Researcher: The target is a bacterial formylmethanofuran dehydrogenase subunit E domain-containing protein.

Target sequence: MINDYVNAELMGAKKFHGHLGPYLVIGMRMGHLISSVLGDKPFSYRIHASVGWNPPPSCVIDGLQLTTPCTVGNSMIRVEELGDIEAWAKMDAREVKLRLIPQVRKRIDEETTKENEETFAGEIWEAGIEELFELHMSSS

Starting minibinder: QDEEWIEIIEELLEVYRRYGGDDRFAEYLAKLLATNPDYVPYIFEFLKNVFKVKALRNSPAFRELLKEHPEFAELE

Computed backbone of the complex, before any changes:
């Protein structure tokens, strides 16, 4: 799996973040979906993320920064108090919201170890979007 | 931020929610690709690498789709 070959995007994420764990990749999957729908033009939307400022859930922030034009530094990521591990963005009348499925969150929180974190991250990288998130999209 | 792209993705996801990866989704996908040829690479990339679609079935409509778009076999 991930240990048998190099995935350039995941290796770049690991280099940036310092390690390759499940919440980093959760953030990357959220950001890929958001940017696929809302685009990659800087300053055109803000992401709100209920992940708090403490690891491990805050690692989602780095995943979002790696995959969207939004960063904490450019004020386009608003980090909110830890909640359901949800990311949402609105551009004009369009809204995209992703909430980590509670069973996936529970598995990540209970089963991740230093020895398995990269394997688990790879599993999340390969999972279908419906296996990871409740997804809501709307436009008016 | 292309309004047409966003509309394509919203409808694609709604149809997928309704039918999953079955023959009716494959029929819809084939029509979508035929009517939006400039978006074909972007639709493929979205389904493969962003959504990472699961459960696309090898069905008569999917086999017909593969005649015009053989790269979509990777989504099986």
């Amino acid at each position: 799996m991930i240990n048998d070959y190099v995935n350039a995007e995941l290796m770049g994420a690991k280099k940036f973040h310092g390690h390759l764990g499940p919440y980093l990749v959760i953030g990357m999957r959220m950001g890929h979906l958001i940017s696929s729908v809302l685009g990659d033009k800087p300053f055109s939307y803000r992401i709100h993320a209920s992940v708090g400022w403490n690891p491990p859930p805050s690692c989602v922030i780095d995943g979002l920064q790696l995959t969207t034009p939004c960063t904490v530094g450019n004020s386009m990521i608003r980090v909110e108090e830890l909640g359901d591990i949800e990311a949402w963005a609105k551009m004009d009348a369009r809204e995209v919201k992703l909430r980590l499925i509670p069973q996936v969150r529970k598995r990540i929180d209970e089963e991740t170890t230093k020895e398995n974190e990269e394997t688990f991250a790879g599993e999340i990288w390969e999972a279908g979007i419906e296996e990871l998130f409740e997804l809501h999209m709307s436009s008016s | 931020q292309d309004e047409e792209w966003i509309e394509i993705i919203e409808e694609l996801l709604e149809v997928y929610r309704r039918y999953g990866g079955d023959d009716r989704f494959a029929e819809y996908l084939a029509k979508l690709l035929a009517t939006n040829p400039d978006y074909v690479p972007y639709i493929f990339e979205f389904l493969k690498n962003v959504f990472k679609v699961k459960a696309l079935r090898n069905s008569p409509a999917f086999r017909e789709l593969l005649k015009e778009h053989p790269e979509f076999a990777e989504l099986e």

Modeller: All structures and binding outcomes here are computed, and none is measured.

Researcher: What does I9H/Y16W/F51L do to the binder?

Modeller: The mutant ranks lower and sits in a different pose. Binder His9 gains a hydrogen bond to target Ser36, but Trp16 loses the old tyrosine's contact with target Glu130. Leu51 lies against target Asp40, giving up the phenylalanine's packing and backbone hydrogen bond at target Ile129. No single substitution can be blamed.

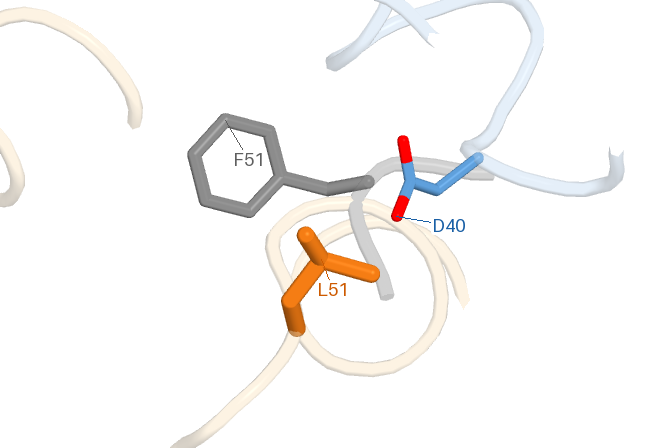
F51L near target Asp40, with the old binder overlaid on the new pose, the old side chain gray, the new one orange and target residues blue. Throughout, dashed lines are the polar contacts of just the one model drawn; a bond that most other predictions lack is treated as absent in the text.

Researcher: And E10I, in the first helix?

Modeller: Predicted affinity decreases sharply, and the model cannot place the binder reliably. Binder Glu10 rests on target Met137 and hydrogen-bonds to target Ser139. An isoleucine side chain cannot make that bond, which may explain the loss.

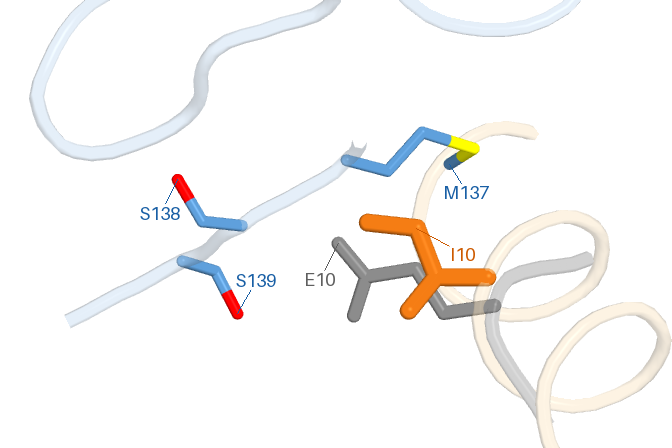
E10I overlaid on the earlier pose, with target Met137, Ser138 and Ser139.

Researcher: What about R17V?

Modeller: It is less likely to bind, by the model. Binder Arg17 has no lasting contact, whereas valine reaches target Leu135. However, binder Trp5 loses its hydrogen bond to the target's Ser36 backbone, and binder Phe51 leaves target Glu130. Those losses may outweigh the new hydrophobic contact.

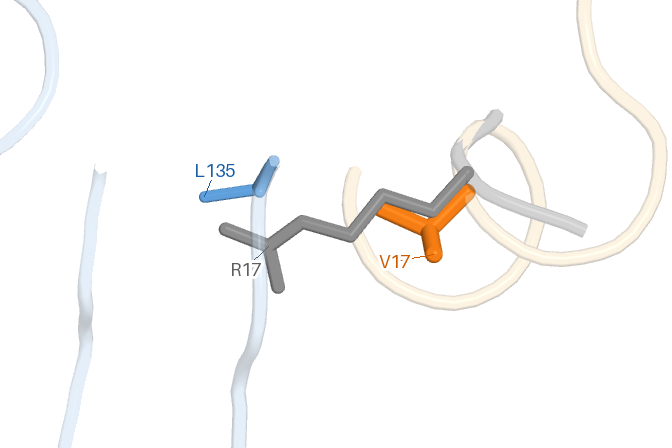
R17V beside target Leu135, with the old binder overlaid on the new pose.

Researcher: How does I9K fare?

Modeller: It is predicted to bind far more weakly, with no trustworthy pose. Binder Ile9 only grazes target Val37 and Met137, but both are nonpolar, so burying a charge beside them is probably costly.

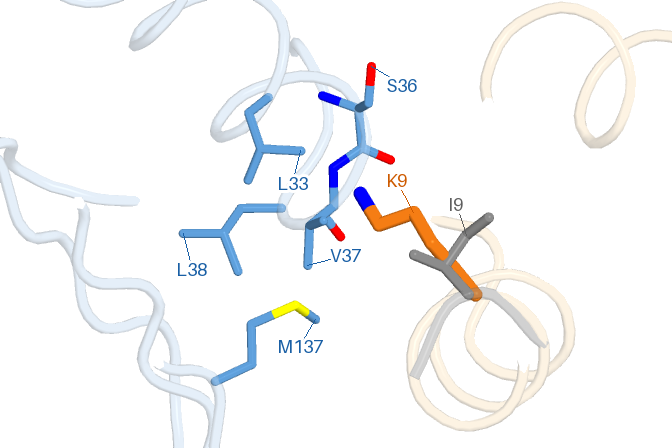
I9K overlaid on the earlier pose, near target Leu33, Val37 and Met137.

Researcher: What happens with Y16H?

Modeller: Predicted affinity increases, and this mutant becomes the baseline. Binder His16 lies against target Glu130 as the tyrosine does, and adds a hydrogen bond to it. The smaller ring seems to put a hydrogen-bond donor in a suitable spot for this acidic residue.

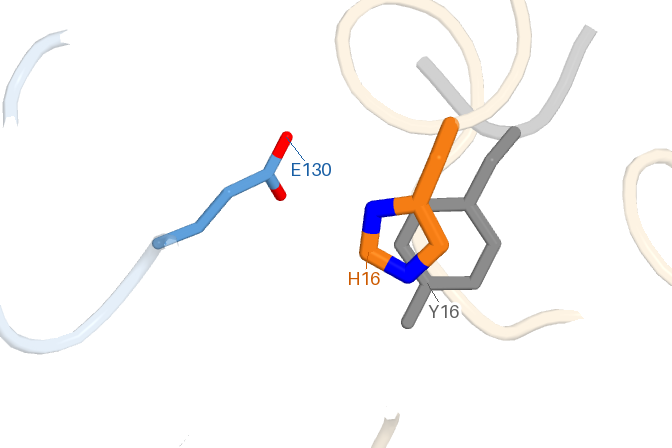
Y16H beside target Glu130.

Researcher: Next, E3M/I6L/E10D?

Modeller: The predicted effect is negative. Binder Met3 cannot keep the glutamate's salt bridge to target Arg94, while Leu6 preserves the packing on target Val37 and Arg94. Asp10 retains the charge but is shorter, missing target Ser139 and only brushing Met137. Either lost polar interaction could be responsible.

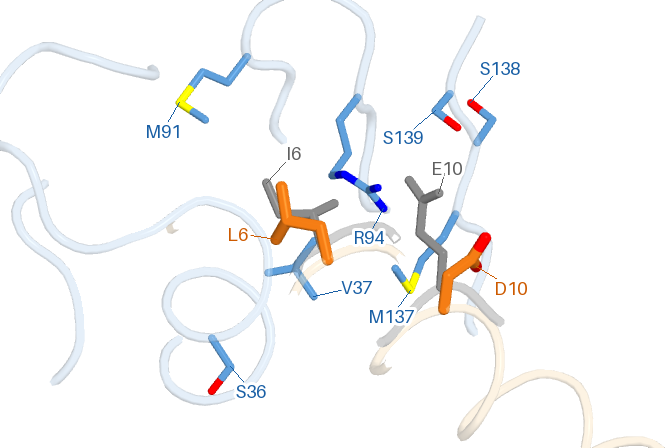
I6L and E10D, with target Val37, Arg94, Met137 and Ser139.

Researcher: And E10L/R17A/K54W?

Modeller: This mutant ranks much lower, and its placement is uncertain. In the baseline, binder Glu10 bonds to target Ser139, binder Arg17 skims target Glu130, and binder Lys54 bonds to the target's Glu126 backbone. All become largely nonpolar. The result echoes E10I, though the effects cannot be separated.

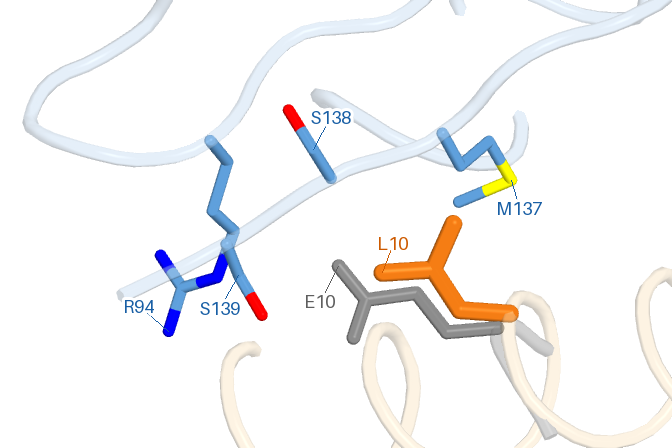
E10L overlaid on the earlier pose, with target Arg94, Met137, Ser138 and Ser139.

Researcher: What does H16K do?

Modeller: It makes binding much less likely, by the model. Binder Lys16 still touches target Glu130, but the hydrogen bond disappears and no salt bridge replaces it. Histidine's geometry apparently matters more than simply offering an opposite charge.

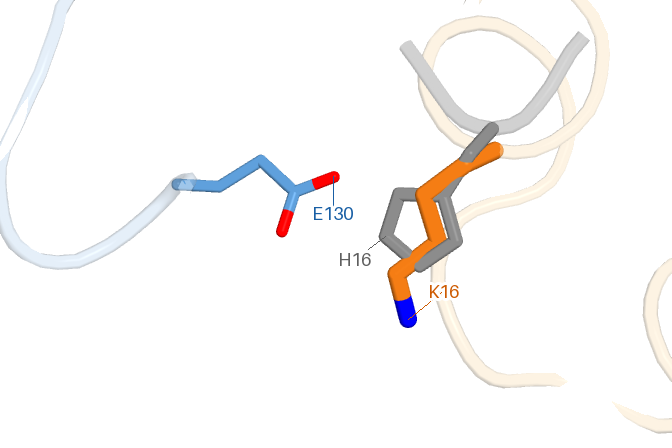
H16K beside target Glu130.

Researcher: How about I6F?

Modeller: The mutant is predicted to bind more tightly and becomes the baseline. Binder Phe6 keeps the isoleucine's contacts with target Val37 and Arg94, and extends to Leu38, Glu95, Met137, Ser138 and Ser139. Nearby, binder Ile9 settles onto target Met137, and binder Glu10 onto target Ser138. The broad ring probably fills space between the target's helix and strands that isoleucine leaves open.

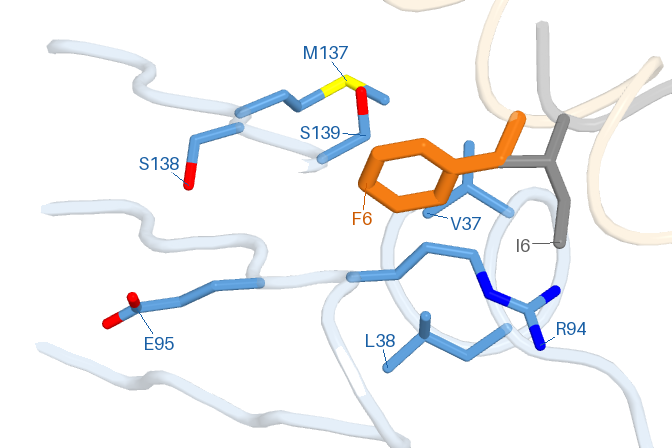
I6F among target Val37, Leu38, Arg94, Glu95, Met137, Ser138 and Ser139.

Researcher: What comes of D2A/N49L/V53R?

Modeller: The predicted effect is strongly negative. Binder Ala2 makes a backbone hydrogen bond to target Arg94, and Leu49 newly touches target His32, while Arg53, like the valine, finds no stable partner. Meanwhile binder Ile9 leaves target Met137, and binder Glu10 loses target Ser138 and Ser139. The additions seem to come at the first helix's expense.

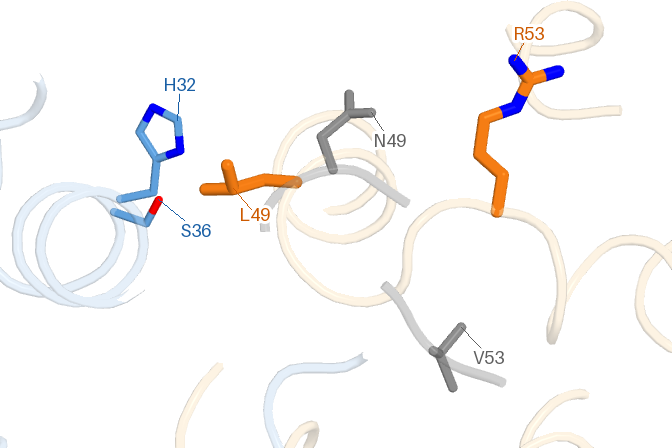
N49L and V53R, with target His32 and Ser36.

Researcher: And E10Q/N49L/V50F?

Modeller: It ranks far lower, with a shifted pose. Binder Gln10 bonds to the target's Met137 backbone instead of Ser139, and Leu49 again meets target His32. Phe50 reaches target Ile129 but loses the valine's backbone hydrogen bond to target Arg29. Binder His16 also loses its bond to target Glu130. The bulkier third helix may be displacing the binder.

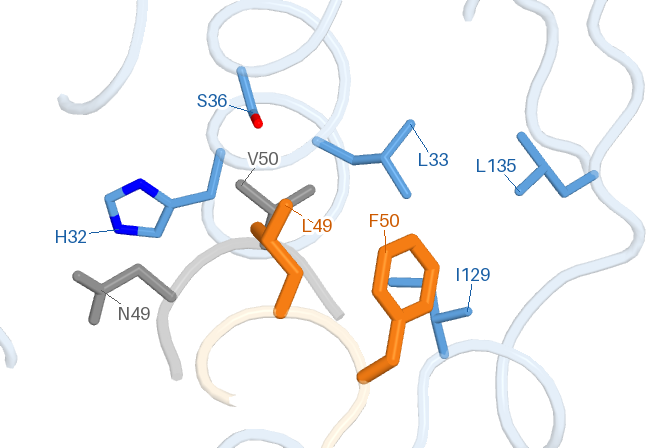
V50F and N49L near target His32, Leu33, Ser36 and Ile129, with the old binder overlaid on the new pose.

Researcher: What about E10Q alone?

Modeller: Predicted affinity decreases, though less than with the triple substitution. Binder Gln10 again trades target Ser138 and Ser139 for a bond to the Met137 backbone, and binder Val50 slips off target Ser36. Together with isoleucine and aspartate, this suggests the position needs both glutamate's reach and its carboxylate.

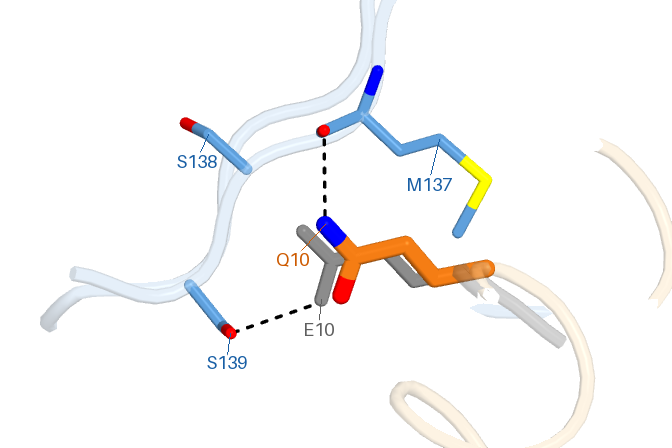
E10Q with target Met137, Ser138 and Ser139.

Researcher: How does D2H turn out?

Modeller: It is predicted to bind more weakly. Binder Asp2 has only marginal contact with target Arg94, and histidine has nothing persistent. Farther away, binder Phe46 and Val50 lose target Ser36, and binder Lys52 loses its packing on target Trp125. The local contacts do not explain those changes.

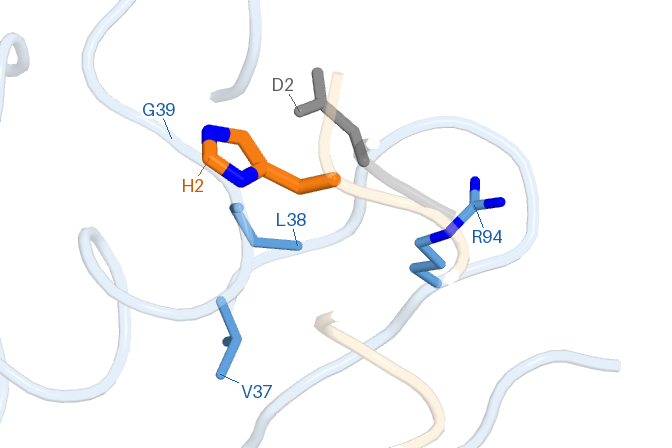
D2H near target Val37, Leu38, Gly39 and Arg94.

Researcher: And D2A/Y42R/V53R?

Modeller: This mutant ranks higher and becomes the baseline. Binder Ala2 only brushes target Arg94, and Arg42 gains a faint contact with target Ser36. In the binder's loop, the previously unengaged position 53 now rests on target Ala127 and forms a salt bridge with Glu131. Binder Lys54 exchanges its bond to the target's Glu126 backbone for a salt bridge to Glu131 too, and binder Phe51 gains a backbone bond to target Arg29.

Charge pairing is a plausible reason, but V53R cannot take sole credit. D2A and V53R also appear in the much lower-ranked mutant with N49L, so their context matters.

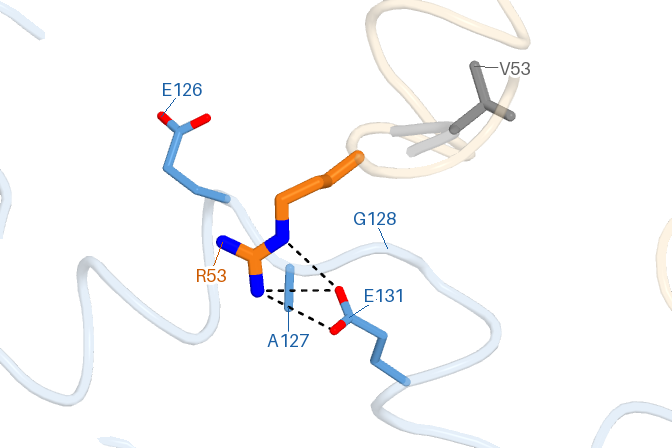
V53R near target Glu126, Ala127, Gly128 and Glu131, with the old binder overlaid on the new pose.

Researcher: What is the effect of F46I?

Modeller: Binding becomes less likely, by the model. Binder Phe46 covers target Leu33 and Ser36, whereas isoleucine keeps only Ser36. Binder Glu10 also loses target Ser138 and Ser139. The ring's reach to Leu33 may help hold both contacting helices in position.

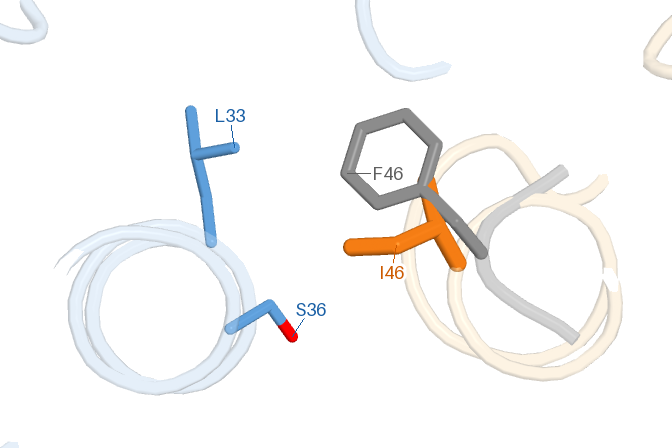
F46I beside target Leu33 and Ser36.

Researcher: And F51M?

Modeller: The predicted effect is negative. Binder Met51 retains the packing and backbone hydrogen bond at target Ile129, but loses target Glu130 and the bond to Arg29. Binder Arg53 also loses its salt bridge with target Glu131. A flexible chain may support the adjoining loop less well than a rigid ring.

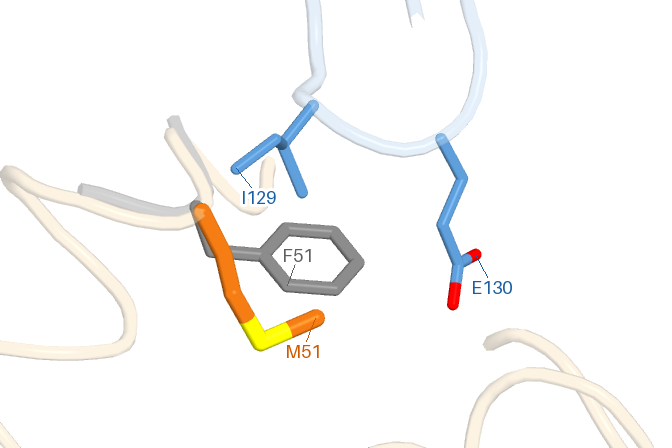
F51M beside target Ile129 and Glu130.

Researcher: Which design is best overall?

Modeller: The one carrying D2A/I6F/Y16H/Y42R/V53R. It ranks far higher than the start, and its predicted interface is confident.

Final sequence: QAEEWFEIIEELLEVHRRYGGDDRFAEYLAKLLATNPDYVPRIFEFLKNVFKRKALRNSPAFRELLKEHPEFAELE

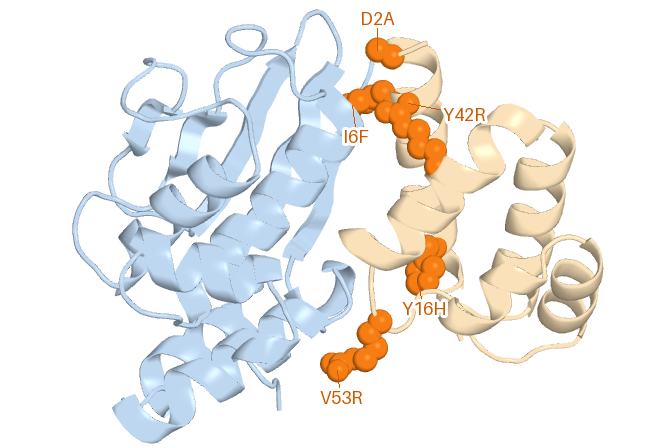
The final complex, with the target pale blue, the binder pale orange and side chains that differ from the start as orange spheres.

Researcher: What does this target want from a binder?

Modeller: In the binder's first helix, the predictions favor an aromatic ring at position 6, against target Val37, Leu38, Arg94 and Met137, with a nonpolar neighbour at 9. They favor glutamate at 10 for target Ser139, histidine at 16 for target Glu130, and keeping Arg17.

In the third helix, they favor phenylalanine at 46 against target Leu33 and at 51 against target Ile129 and Glu130. Basic loop residues at 53 and 54 appear to suit target Glu131, though that evidence comes from a combined mutant.

The predictions disfavor lysine at binder positions 9 and 16, histidine at 2, replacing Glu10, and giving up either third-helix phenylalanine. More tentatively, they warn against Leu49 and Phe50, whose new contacts come with losses elsewhere in the interface.